Scientist: The target is the UPF0102 protein CSA65_07060 from a Pseudomonadota bacterium: MNDEPGSPDDASSRDGPVPTDPSRTELGRRAERLAAQLLLREGYRLLDRNYRIQSGEIDLIAEEDQILCFVEVRSRQNTELGHPLETINHRKRRRLLRAADHYLATQLASKRPPFTRFDVISVVYEPKLEVRLVRDAFDATRY

The starting design is an 85-residue minibinder: MSKKEEKIFLENAIEDLDELITKAERLVKEILLIIVSIKKVSKEDDEEGKEIVEQLEKAYKRMEIIINKLDDVLDILEEEVEKLQ

The two are predicted to dock like this:
Amino acid sequence: MNDEPGSPDDASSRDGPVPTDPSRTELGRRAERLAAQLLLREGYRLLDRNYRIQSGEIDLIAEEDQILCFVEVRSRQNTELGHPLETINHRKRRRLLRAADHYLATQLASKRPPFTRFDVISVVYEPKLEVRLVRDAFDATRY
Amino acid sequence: MSKKEEKIFLENAIEDLDELITKAERLVKEILLIIVSIKKVSKEDDEEGKEIVEQLEKAYKRMEIIINKLDDVLDILEEEVEKLQ
């Protein structure tokens, strides 16, 4: 049904053949798989993956203890450039928040808004694979 | 205009644009709240309600395009300020 989103930048193929570095796309997909596995081990229930609107995206959407969690997955080859959470891009935060607002308005039929939380999963590949979950990593309140 | 004065001018433009984007984000959130309100009073076979929601979703998508363009301009301005350091 929805196989042609009118793709100037989104070529409906997940593995766009030439425009991106294949090794970086593959590492990103691996990080999301590792993050999903960690959430399941931690007792989350996965609800959605790669939720997208034109102005934002969410890597994973899951539920923990009746809390709806919007999850950002970040990966780095190593930690030489600092902790993944120290460099949260303002534009990325805005994109996450916009997609979360859209999900809440359009994908839930509930009479009551759920409690929500923003979590981050950090994947660091070297020197040793480390996958860390940081619950409640973002404050959604802003003016 | 000195390099220092140009940097200050650009930094002020960045602040103004950032605030404009924030206002646009508030507007689109209000569109979403209206969609939620209409869905609460609409039944599944309410064709008028479906049409109103469709039009509001189109308005929302147009605003997303504008926000993306404003984000792109903000990135350009930030790059220009970095060149002056």
């Amino acid at each position: 049904m929805n196989d042609e989103p009118g793709s100037p930048d989104d070529a409906s193929s997940r593995d766009g053949p030439v425009p991106t570095d294949p090794s970086r796309t593959e590492l990103g997909r691996r990080a999301e798989r590792l993050a999903a596995q960690l959430l399941l081990r931690e007792g989350y229930r996965l609800l959605d993956r790669n939720y997208r609107i034109q102005s934002g995206e969410i890597d994973l959407i899951a539920e923990e203890d009746q809390i709806l969690c919007f999850v950002e997955v970040r990966s780095r080859q190593n930690t030489e450039l600092g902790h993944p959470l120290e460099t949260i891009n303002h534009r990325k935060r805005r994109r996450l928040l916009r997609a979360a607002d859209h999900y809440l308005a359009t994908q839930l039929a509930s009479k009551r808004p759920p409690f929500t939380r923003f979590d981050v999963i950090s994947v660091v590949y070297e020197p040793k694979l480390e996958v860390r979950l940081v619950r409640d990593a973002f404050d959604a309140t802003r003016y | 205009m000195s390099k220092k004065e140009e940097k200050i001018f650009l930094e002020n433009a960045i602040e103004d644009l950032d605030e404009l984007i924030t206002k646009a984000e508030r507007l689109v959130k209000e569109i979403l709240l209206i969609i939620v309100s209409i869905k609460k009073v609409s039944k599944e076979d309410d064709e008028e309600g479906k049409e109103i929601v469709e039009q509001l979703e189109k308005a929302y998508k147009r605003m997303e395009i504008i926000i993306n363009k404003l984000d792109d301009v903000l990135d350009i301005l930030e790059e220009e300020v970095e060149k002056l350091q």

How does it sit?

Colleague: Two binder helices lie against an arginine-rich target helix and a nearby loop. On the first, D18 and E25 form salt bridges with target R94, K29 pairs with target D101, and L32 and V36 cover target A105. On the second, Y60 rests on target I53 and H102, E64 and N68 hydrogen-bond to the loop, and D71, D72 and D75 meet target arginines. All structures and binding outcomes here are computer predictions, not measurements.

Scientist: What does E64R+D72Q do?

Colleague: It is predicted to impair binding. E64 hydrogen-bonds to target Q54 and S55, and D72 pairs with target R91. The mutant has no reliable placement, perhaps because it sheds acids and adds positive charge against a positive surface.

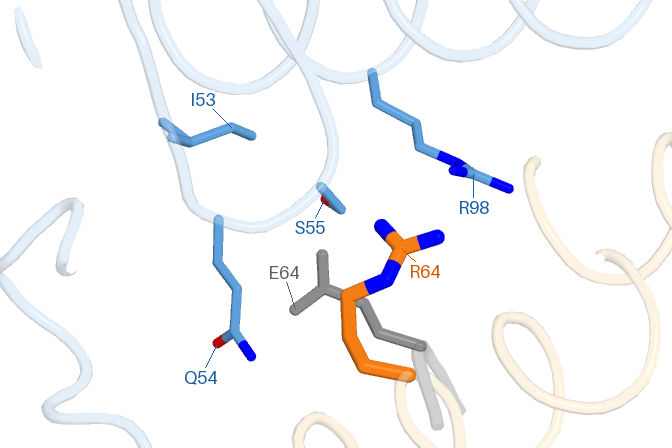
E64R beside target I53, Q54, S55 and R98, with the old side chain gray, the new one orange and the target blue. The close-ups each come from a single predicted structure, whose polar contacts are dashed; the discussion ignores those that don't recur across predictions.

Scientist: And E25Y+R26L+I67V?

Colleague: That scores below the baseline, still the starting design, and its pose is uncertain. Tyrosine cannot keep E25's salt bridges to target R94 and R98, and valine offers R98 less surface than I67. R26 only grazes the target.

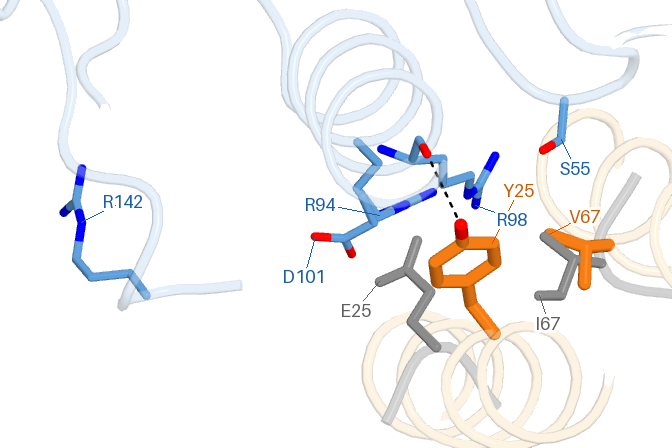
E25Y and I67V with target R94 and R98.

Scientist: How about I21H+Y60R?

Colleague: The modelled interface deteriorates sharply. I21 lies against target R94, and Y60 against target I53 and H102. No dependable pose emerges; polar or charged replacements may fit these packing sites poorly.

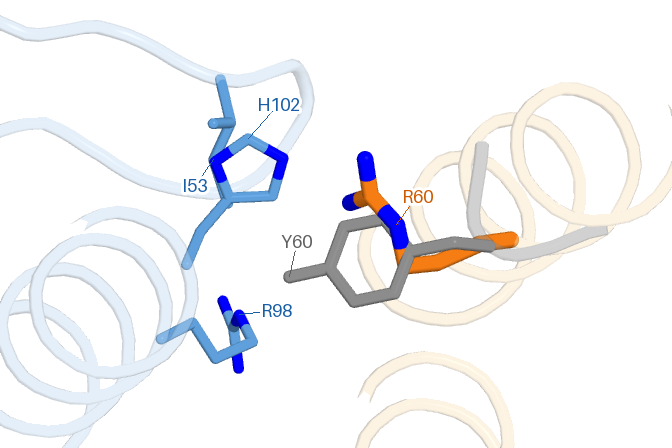
Y60R near target I53, R98 and H102.

Scientist: What about D18I+K39F, both on the first helix?

Colleague: They are predicted to be tolerated, with little change. I18 loses the bonds to target R94, and F39 loses a faint touch on target A105 and T106. Neither original residue seems essential.

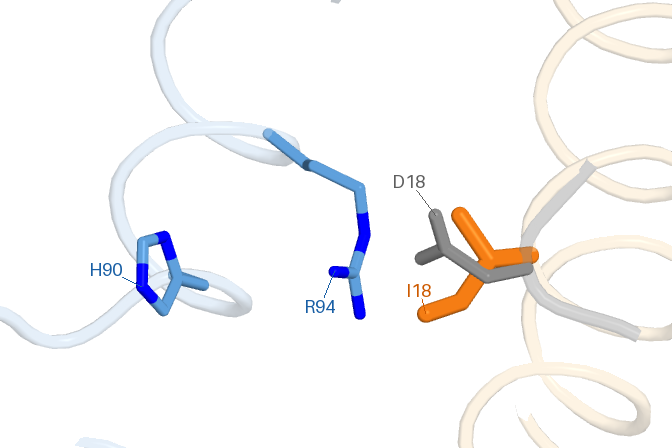
D18I near target H90 and R94.

Scientist: And Y60D+N68W+D71W, on the second?

Colleague: That is computed to be highly unfavorable, with no trustworthy pose. It removes Y60's ring, N68's hydrogen bonds to target Q54 and R95, and D71's salt bridge to target R98. The tryptophans may also crowd this polar patch.

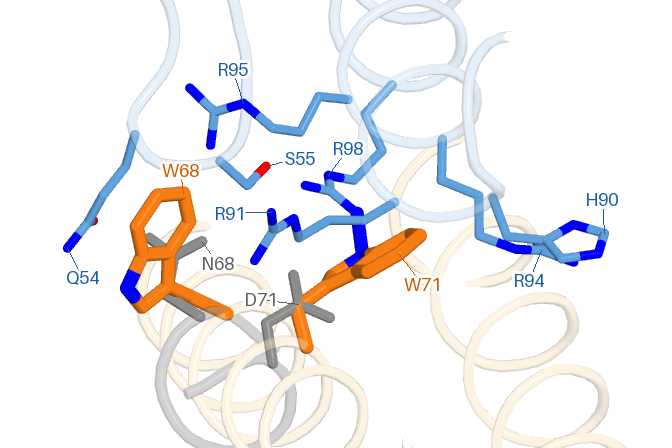
N68W and D71W among target Q54, R91, R95 and R98.

Scientist: Where does D18N+L32K+K39M land?

Colleague: Far below the baseline, without a settled pose. Since D18 and K39 tolerate other replacements, I suspect L32K, which puts a charge where leucine packs against target D101, H102 and A105.

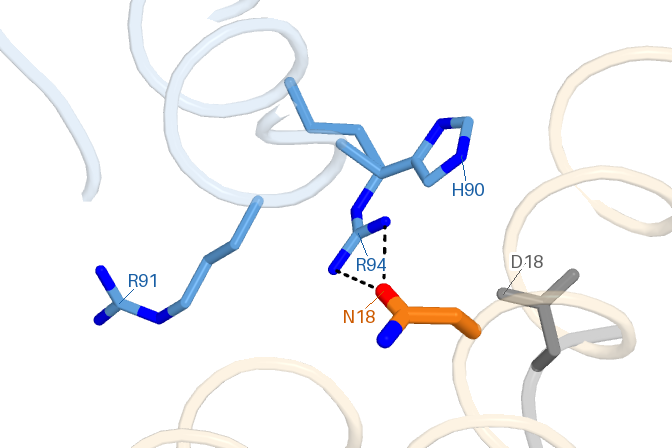
D18N near target H90, R91 and R94.

Scientist: What happens with V28A+L74D?

Colleague: It is predicted to improve binding and becomes the baseline. Neither original residue holds a steady target contact, and D74 only brushes target H90. L32 gains target T106, while D18's salt bridge drops out. Extra negative charge near the arginines may help, but the contacts don't explain the gain.

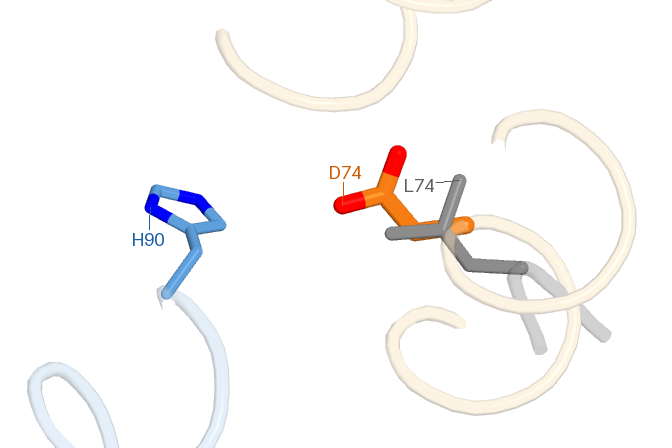
L74D beside target H90.

Scientist: From there, E25N+Y60L+D71Y?

Colleague: That is predicted to be very damaging, and the placement is unclear. E25 and D71 together bridge target R91, R94, R98 and R142, which neutral side chains cannot do. Y60's ring on target H102 also goes.

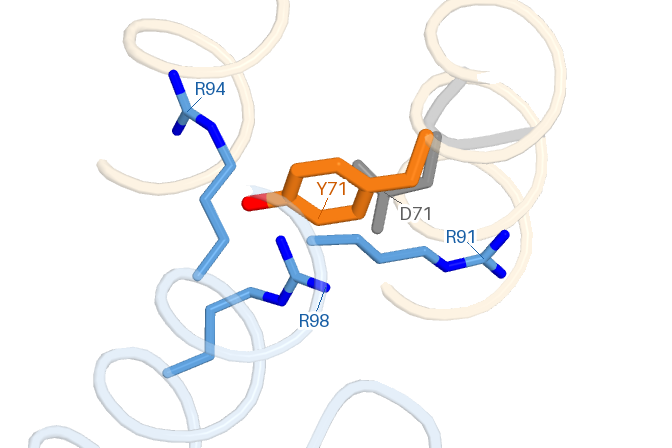
D71Y with target R91, R94 and R98.

Scientist: And I21Y+E64I?

Colleague: It scores far below the baseline, with no convincing pose. Tyrosine adds bulk where I21 meets target R94, and isoleucine's side chain cannot replace E64's hydrogen bonds to target Q54 and S55.

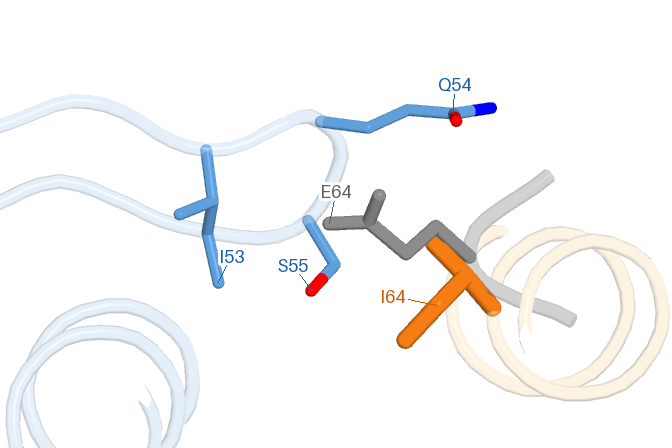
E64I beside target I53, Q54 and S55.

Scientist: How does L32H+N68R fare?

Colleague: The modelled interface deteriorates badly, leaving the pose unresolved. Histidine brings polarity to L32's patch on target H102, A105 and T106. Arginine could repel target R95, to which N68 hydrogen-bonds.

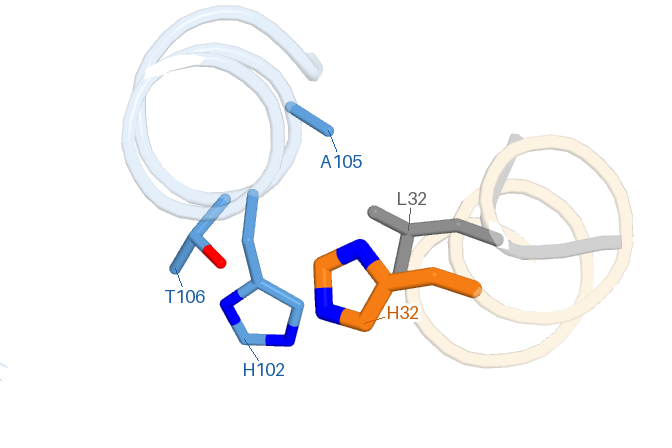
L32H with target H102, A105 and T106.

Scientist: What about I21T+D46S+I67L?

Colleague: This is computed to be favorable, so the baseline takes all three. T21 still packs against target R94 and L67 against target R98, while S46, in a binder loop, makes no steady contact. D18 regains its salt bridge to R94 and reaches target H90. The fit may be subtly better, but no single replacement can be credited.

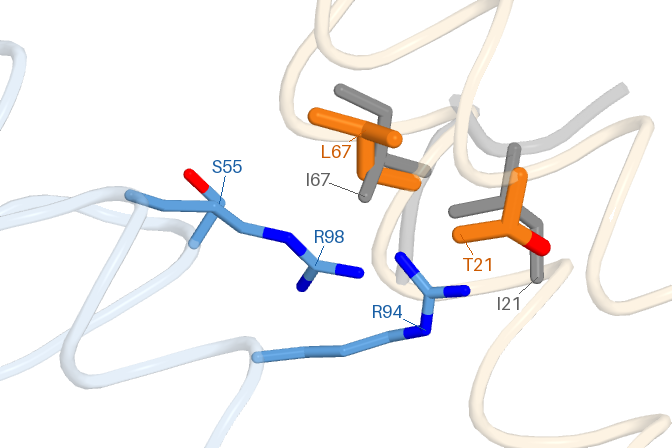
I21T and I67L with target R94 and R98.

Scientist: And K61F+D71V?

Colleague: It is predicted to impair binding severely, with no reliable pose. K61 only skims target Q54, so losing D71's salt bridge to target R98 is the likelier cause.

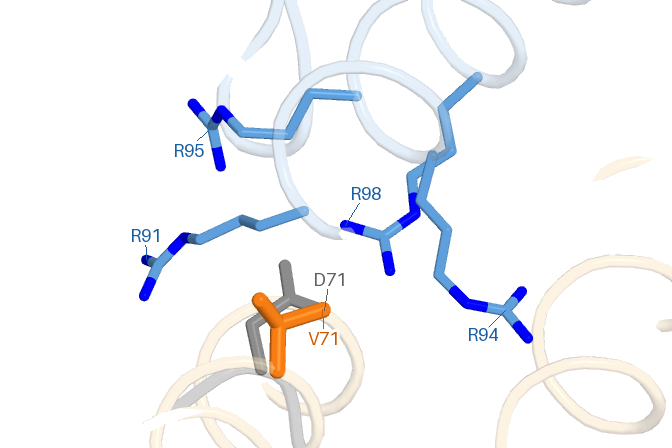
D71V among target R91, R94, R95 and R98.

Scientist: What comes of Y60L+L67V?

Colleague: It scores far below the baseline and cannot be placed with confidence. Both side chains stay hydrophobic but shrink, possibly leaving gaps against target H102 and R98, respectively.

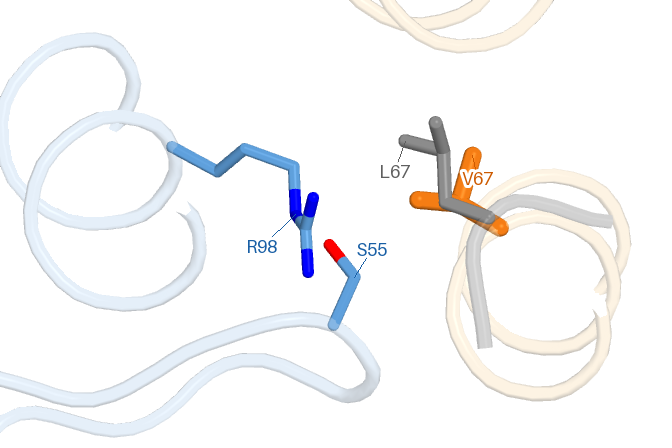
L67V near target S55 and R98.

Scientist: And E25N+Y60R+K61E?

Colleague: That is computed to be strongly unfavorable. N25 hydrogen-bonds to target R98 but loses both salt bridges. R60 hardly reaches target H102, and E61, like the lysine, just brushes target Q54. A hydrogen bond may be a poor substitute for charge pairing, though the lost ring could matter too.

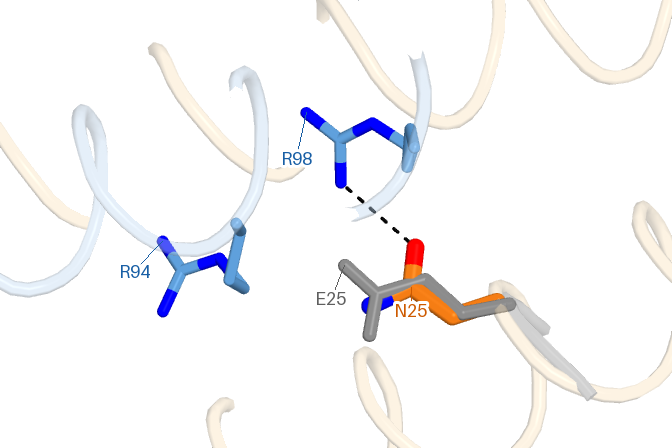
E25N with target R94 and R98.

Scientist: What does D71L+D72N do?

Colleague: It is predicted to be highly damaging. L71 packs against target R91, R94 and R98, and N72 hydrogen-bonds to R91, but both positions lose their salt bridges. Covering these arginines apparently cannot replace balancing their charge.

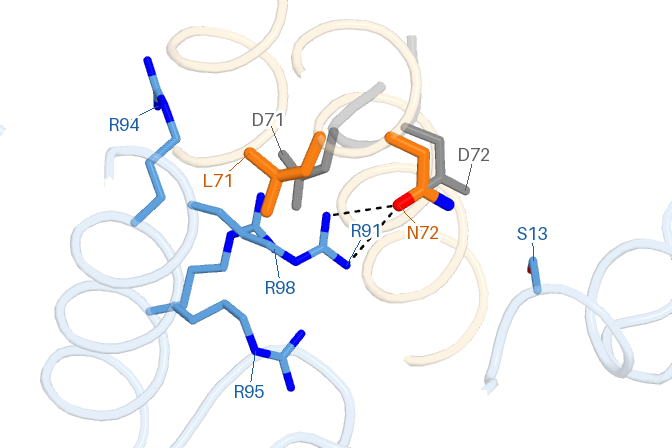
D71L and D72N with target R91, R94, R95 and R98.

Scientist: How about E30S+E64D?

Colleague: The modelled interface improves, making this the baseline. Position 30 has no steady target contact either way. D64 keeps the hydrogen bonds to target Q54 and S55 and adds packing on target I53, while N68 settles against the same loop. The shorter acid may draw the loop closer, though E30S could contribute.

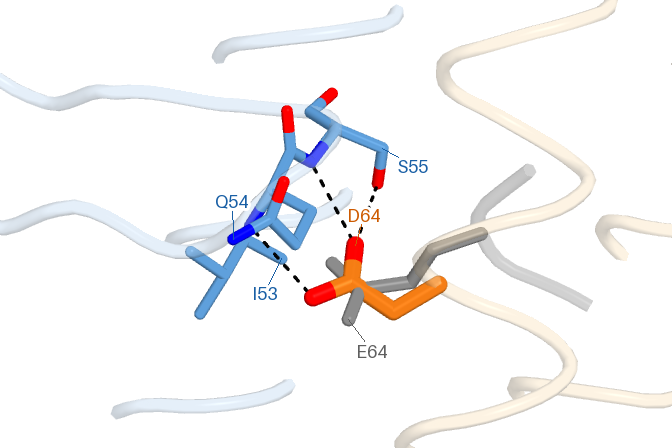
E64D beside target I53, Q54 and S55.

Scientist: And K29R+D74S?

Colleague: It is predicted to be tolerated, scoring about level, and the baseline stays. R29 keeps the salt bridge to target D101. S74 loses the one D74 now makes to target R91, but binder E78 picks up that arginine, perhaps compensating.

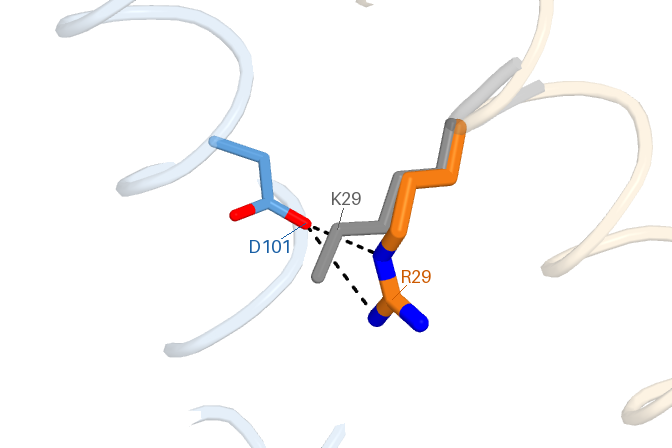
K29R with target D101.

Scientist: What about E25D+K29R+L32K?

Colleague: It is predicted to impair binding greatly. D25 still pairs with target R98 but no longer with R94, and R29 holds target D101. K32 trades leucine's packing for a hydrogen bond to target H102. With K29R tolerated in the previous mutant, the other two are the likelier causes.

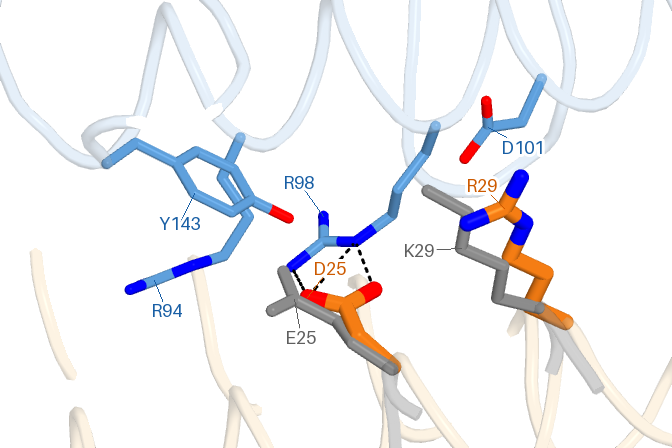
E25D and K29R with target R94, R98 and D101.

Scientist: Which design comes out best overall?

Colleague: The one carrying I21T+V28A+E30S+D46S+E64D+I67L+L74D, which scores far above the start and has a confidently modelled interface: MSKKEEKIFLENAIEDLDELTTKAERLAKSILLIIVSIKKVSKEDSEEGKEIVEQLEKAYKRMDIILNKLDDVDDILEEEVEKLQ

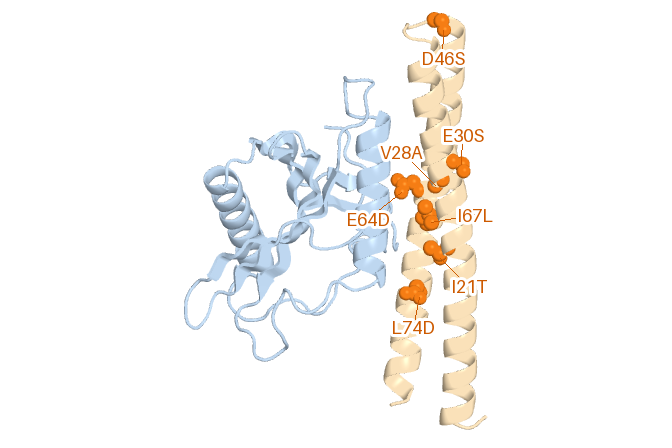
The final complex, with the target pale blue, the binder pale orange and side chains that differ from the start as orange spheres.

Scientist: So what does this target want from a binder?

Colleague: The predictions favor acids facing its arginines: glutamate at binder position 25 for target R94 and R98, and aspartate at 71 for target R91, R95 and R98, supported by D74 and D75. They favor an acid at 64, aspartate in the best design, and asparagine at 68 along the target's Q54–S55 loop, plus lysine or arginine at 29 for target D101.

Packing comes from binder L32 on target H102 and A105, Y60 on H102, L67 on R98, and a modest side chain such as threonine at 21 on R94. Binder positions 18, 39 and 74 appear more forgiving.

The predictions argue against neutralizing 25, 64 or 71, adding positive charge along the target's loop, making 32 polar, replacing Y60 or shrinking 67 to valine. Every mutant combines replacements, so these individual preferences remain inferences.